# Reading a minibinder's interface with the flavin reductase RutF

The surface this binder covers is a stretch of helices bearing aromatic and aliphatic side chains, edged with charged residues and flanked by a proline-rich loop. It belongs to RutF, a Micromonospora NADH-FMN oxidoreductase of the flavin reductase (DIM6/NTAB) family, and the sequence used may be just one domain of that protein.

Target: MDEDDLSVPHRPDTGWLCADCARPWPCPIFRGRLRILYHRESDKLVTFMEHFRERAAEELTDLSPAEIEARFLGWISDPPPRRRLRSI

Starting binder, 89 residues: HLMSRREQRRFGRELSDRLARLLRFMGFRRVRVRHRVRDSTLFVEVRYEDRGRRIVRRFEVDLSKFKAEDFEDNVGGALAAIYLAIMRQ

A model of the two together, with the target as the first chain:
């Protein structure tokens, strides 16, 4: 991850948007950093993100539980890359 | 089975290492994390630079009820709680 600009933290604001890129948090850059940190340890990444999902569910009352789950956890099973896909 | 003293110290090391790596990957500067376990309580001191200011935060994690088989869940939970607290200040 050292090839990306690491000068900005990509933190969630109070509305759960990324304070640095304005996309819904977890934003793509945060997701990428977490995939490096949790390389081959997706179960640990799920556990980590579940705590954010729980907090977000309390604060983002306009989103359904399914939308919140997809946003905080759905990206962890790796959106299909254009190379090879694995059965789920 | 509750964590032994050795496992509690491993918990502190693992949490601190993950927190430092997370903060650095998220762009925080001058990140230093120190920890100490005493009486089944983990004390974590986090130093970093945020928006030009040097900040020191201190957190406590009660380890007394953590089971050894739940190690990863509890580390992940503590990490997430601390990270969110840092993000929201």

All structures and outcomes here come from computational prediction, not from an assay. Each candidate makes one substitution in the current lead, the best design so far, and replaces that lead only if it is predicted to bind better.

At the outset, the binder's helix 1 lies against target R33, I36 and L37. Its helix 2 runs across target F48, H51 and F52 and ends beside the loop carrying target R11 and P12.

## The end of helix 2

The first candidate is M87A. Per the model, binding moves sharply upward relative to the starting design. Methionine at this binder position packs against target R11 and P12. Alanine keeps both contacts and adds a backbone hydrogen bond to R11, while binder R88 gains one to the backbone of target D13. Helix 1 gives up some packing on target L37 and F48. A small side chain probably lets the end of helix 2 settle closer to the loop. This candidate becomes the current lead.

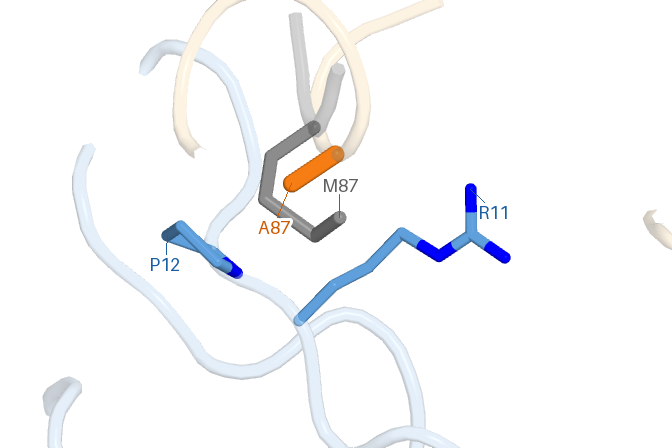
M87A beside target R11 and P12, with the old side chain in gray, the new one in orange and target residues in blue. Throughout, dashed lines are the polar contacts of just the one model drawn; the description keeps to bonds found in a majority of the models.

With L84V, binding of the target is predicted to deteriorate greatly. Binder L84 reaches both W16 and F52 of the target, whereas the shorter valine touches only F52. The hydrogen bonds from binder A87 and R88 to the loop also go. Leucine's reach seems to matter for bridging these aromatic rings, and L84 stays.

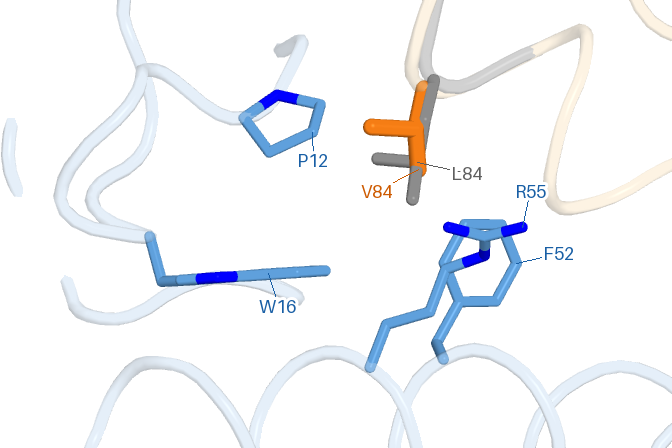
L84V with target P12, W16, F52 and R55.

For A87L, the predicted takeaway is that binding weakens by a wide margin. Leucine still packs on target R11 and P12, but the backbone hydrogen bond to R11 is lost, as is binder F28's contact with that arginine. A new salt bridge between binder R21 and target E41 does not compensate. As with methionine, bulk appears to hold the helix off the loop.

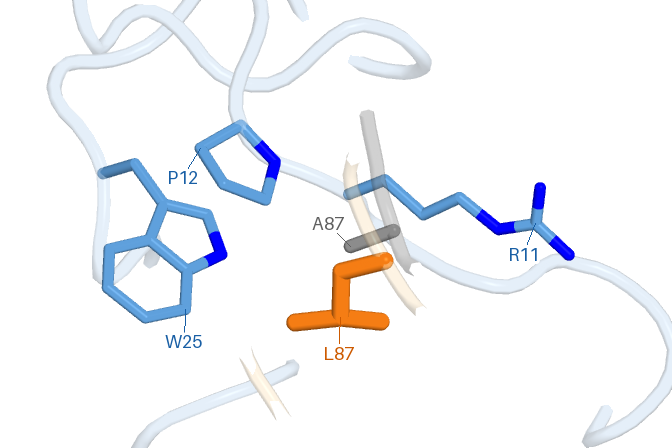
A87L with target R11, P12 and W25.

## The target's helical face

Next is G76K, after which modelled binding drops steeply. Binder G76, in helix 2, only grazes target F48 and H51. Lysine packs against T47 and F48, but binder E72 loses its contact with target K44 and A87 loses its hydrogen bond. A long, positive side chain may crowd this close approach, especially with the target's own K44 nearby. Added contact does not guarantee a better fit.

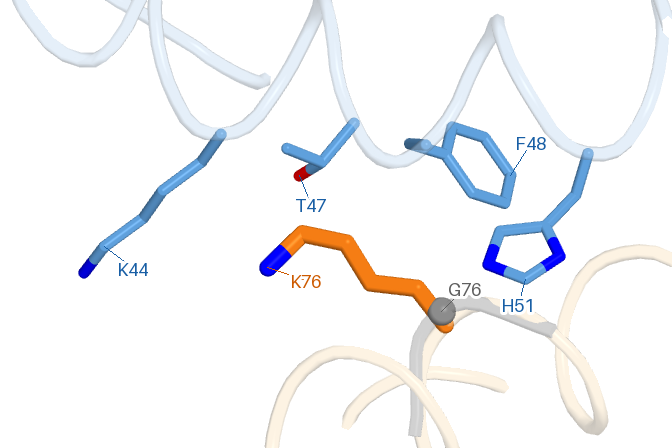
G76K with target K44, T47, F48 and H51.

After R18Q, binding is expected to remain comparable. Binder R18, in helix 1, sits near the like charge of target K44. Neutral glutamine removes that pairing and merely brushes Y38 and K44, while binder E14 forms a salt bridge with K44. These apparently helpful changes come with the loss of E72's packing and A87's hydrogen bond, so the effects may cancel. The current lead keeps R18.

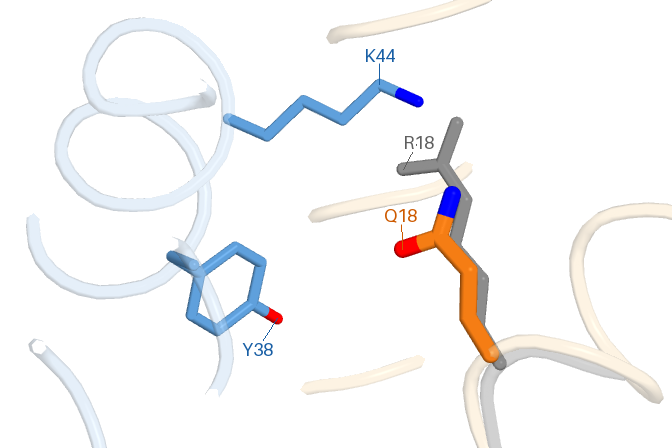
R18Q with target Y38 and K44.

G77A comes next, and the prediction is that binding deteriorates. Binder G77 makes a backbone hydrogen bond to target H51. Alanine preserves it and packs on the histidine too, but binder D73 loses a hydrogen bond to H51, and A87 loses its bond to R11. Alanine usually suits a helix better than glycine, yet here even a methyl group seems to disturb the fit around the histidine.

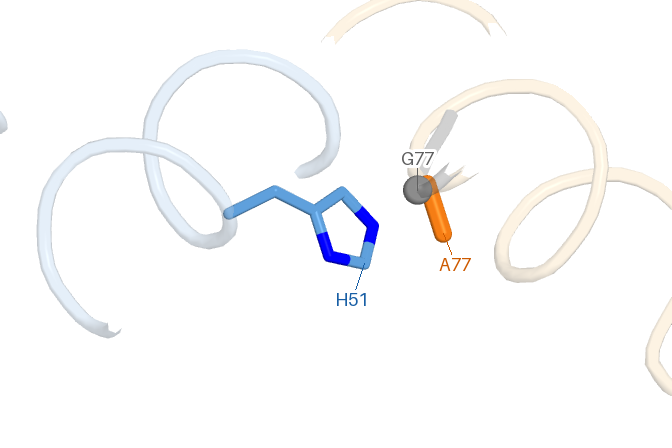
G77A with target H51.

With F25I, the model has binding moving neither up nor down. Isoleucine covers the same target residues as binder F25: R33, I36 and L37. This helix 1 position evidently does not need an aromatic ring, though the substitution earns no place in the lead. A87's hydrogen bond disappears here as well, without a net penalty, so its loss alone cannot account for an outcome.

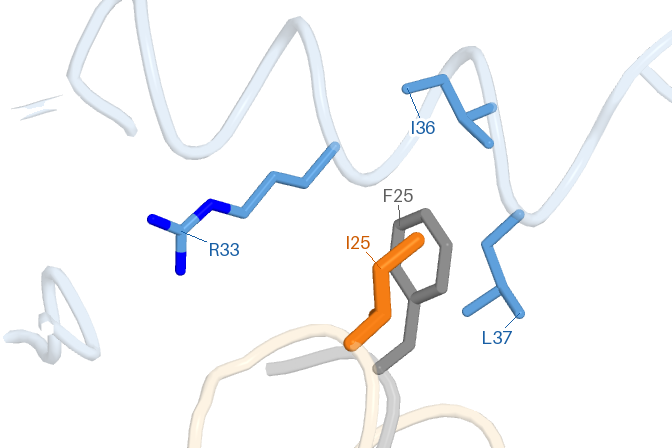
F25I with target R33, I36 and L37.

## The aromatic patch and the adjoining loop

Following Y83F, binding is predicted to deteriorate. Binder Y83, in helix 2, rests on target F30 and F52. Phenylalanine keeps these partners and adds P12 and W25, but the hydrogen bonds from binder A87 and R88 to the loop vanish, and binder M26 leaves target L34. The only chemical difference is tyrosine's hydroxyl. It may help position the ring, although no hydrogen bond of its own is evident, so the contacts leave the reason uncertain.

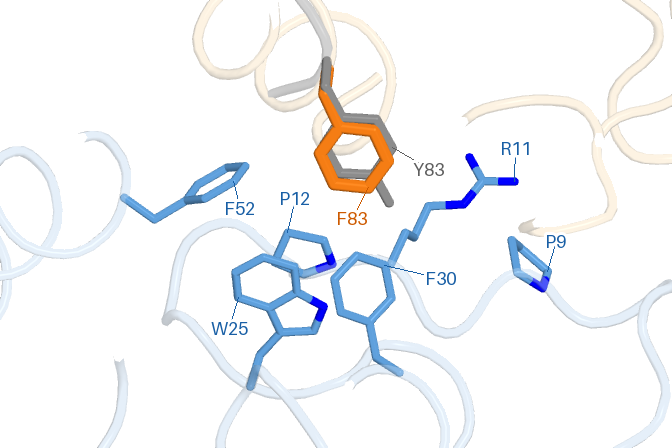
Y83F with target P9, R11, P12, W25, F30 and F52.

The computed takeaway for L22M is that binding holds steady. Binder L22 packs on target L37, and the longer, more flexible methionine reaches F48 as well. Meanwhile, binder R88 comes near the like charge of target R55. Either hydrophobic side chain appears adequate at this helix 1 position, and the lead retains leucine.

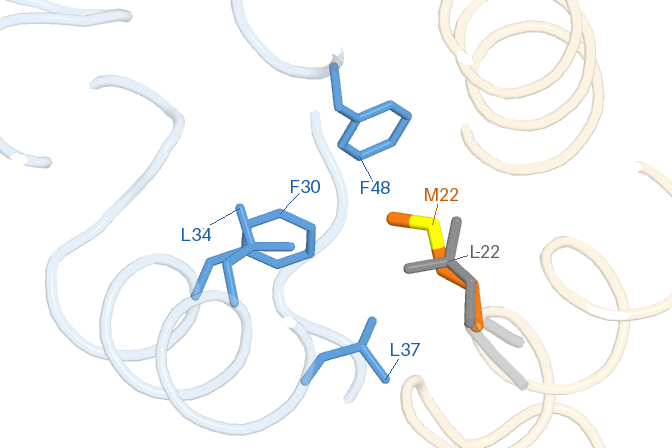
L22M with target F30, L34, L37 and F48.

A87I sends predicted binding far downward. Isoleucine contacts target R11 and P12 as alanine does, but without the backbone hydrogen bond. Binder R21 and L22 gain contacts with target L37 and F48, which do not make up the difference. Isoleucine branches right beside the backbone, placing bulk where the loop probably needs room.

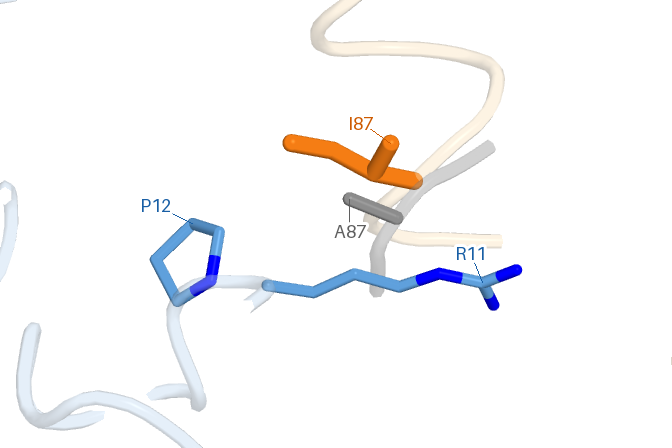
A87I with target R11 and P12.

With A87V, binding is expected to deteriorate markedly. Valine is smaller than isoleucine, yet it too packs on target R11 and P12 while losing the hydrogen bond. Methionine, leucine, isoleucine and valine differ in shape, and all fare much worse than alanine. Size is therefore the simplest explanation, and A87 stays.

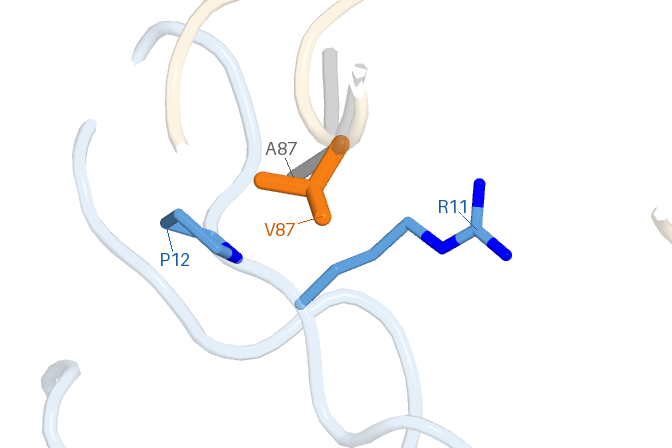
A87V with target R11 and P12.

## Around target H51

For D73S, the model's takeaway is weaker binding. Binder D73, in helix 2, hydrogen bonds to target H51 through both its backbone and its side chain. Serine keeps only the backbone bond, and A87's bond to the loop is also lost. Aspartate's carboxylate is a good partner for a histidine ring, and serine's hydroxyl is probably too short to replace it.

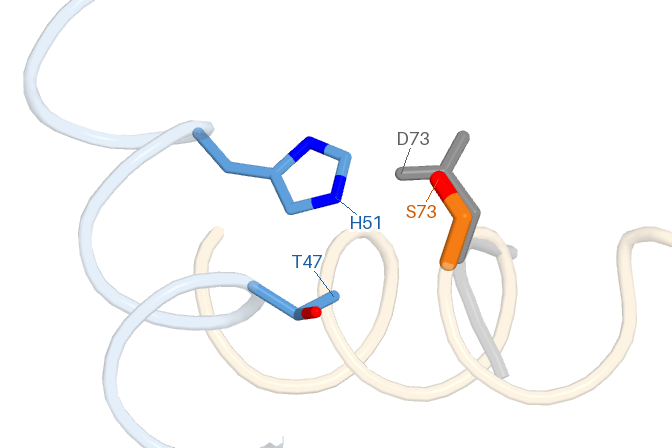
D73S with target T47 and H51.

After G77K, modelled binding moves downward from the current lead. The backbone hydrogen bond from binder position 77 to target H51 is gone, and lysine makes only glancing contact with T47, H51 and E54. It forms no salt bridge with that glutamate, and new helix 1 contacts do not offset the loss. Together with G77A, this suggests that H51 fits best against a position with no side chain.

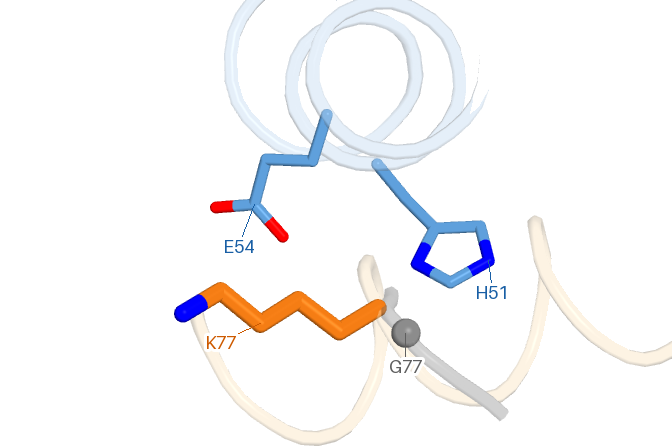
G77K with target H51 and E54.

## The surface near target F30 and R33

With Y83R, binding is predicted to deteriorate severely. The model cannot place this candidate on the target with any confidence, so there are no new contacts to interpret. Plausibly, a charged, flexible arginine is a poor replacement for a ring nestled against target F30 and F52, particularly with target R11 close by.

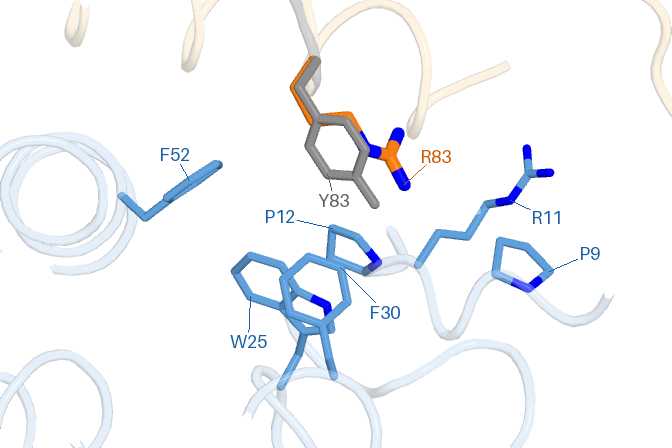
Y83R, laid onto the current lead's pose, with target P9, R11, P12, W25, F30 and F52.

For Y83V, the predicted takeaway is a large loss of binding. Valine retains target F52 but no longer reaches F30. Binder M26 also loses its packing on target R33 and L34, and A87 loses its hydrogen bond. Being hydrophobic is apparently not enough at position 83: phenylalanine costs less than valine or arginine, which points to a need for a large ring.

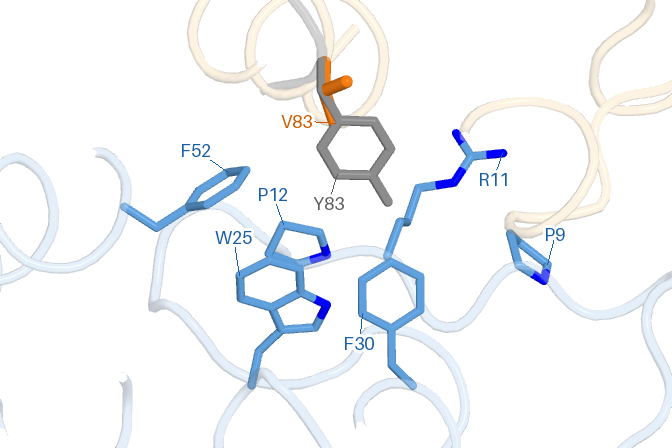
Y83V with target P9, R11, P12, W25, F30 and F52.

With F25E, the model has binding moving upward. Glutamate keeps the packing on target R33 and L37 but gives up I36, and binder F28 gains contact with target P9. A negative charge may suit the neighbourhood of R33, which would also fit the lack of gain from uncharged isoleucine. No salt bridge appears, however, so the contacts only partly explain the result. This candidate becomes the current lead.

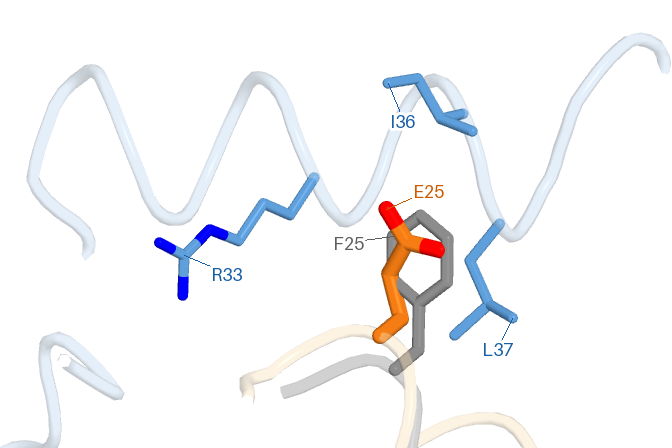
F25E with target R33, I36 and L37.

## What this target wants

The best design overall is F25E/M87A. Its interface is modelled with confidence, and it is predicted to bind far better than the starting design.

Final binder: HLMSRREQRRFGRELSDRLARLLREMGFRRVRVRHRVRDSTLFVEVRYEDRGRRIVRRFEVDLSKFKAEDFEDNVGGALAAIYLAIARQ

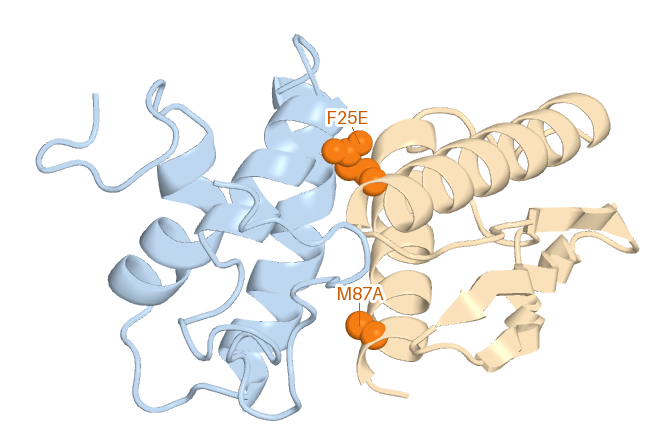
The whole final complex, with the target in pale blue, the binder in pale orange and the side chains that differ from the start as orange spheres.

The predictions favor a binder whose helix 2 pairs large anchoring side chains with very small ones. The anchors are tyrosine at 83, against target P12, F30 and F52, and leucine at 84, spanning target W16 and F52. The small residues are alanine at 87, beside target R11 and P12, and glycines at 76 and 77, near target F48 and H51. Aspartate at 73 supplies hydrogen bonding to H51.

Binder L79 and A80 add packing on the aromatic patch, M26 covers target F30, R33 and L34, and D50 and R88 form salt bridges with target R11 and E59, though no candidate tests these positions. Helix 1 looks more tolerant where it is probed: glutamine serves about as well as arginine at 18, and methionine as well as leucine at 22. At 25, beside target R33, glutamate is preferred.

The changes the predictions disfavor are bulk at 87, added side chains at 76 or 77, shorter residues at 73 or 84, and replacement of the tyrosine at 83, especially by something small or charged.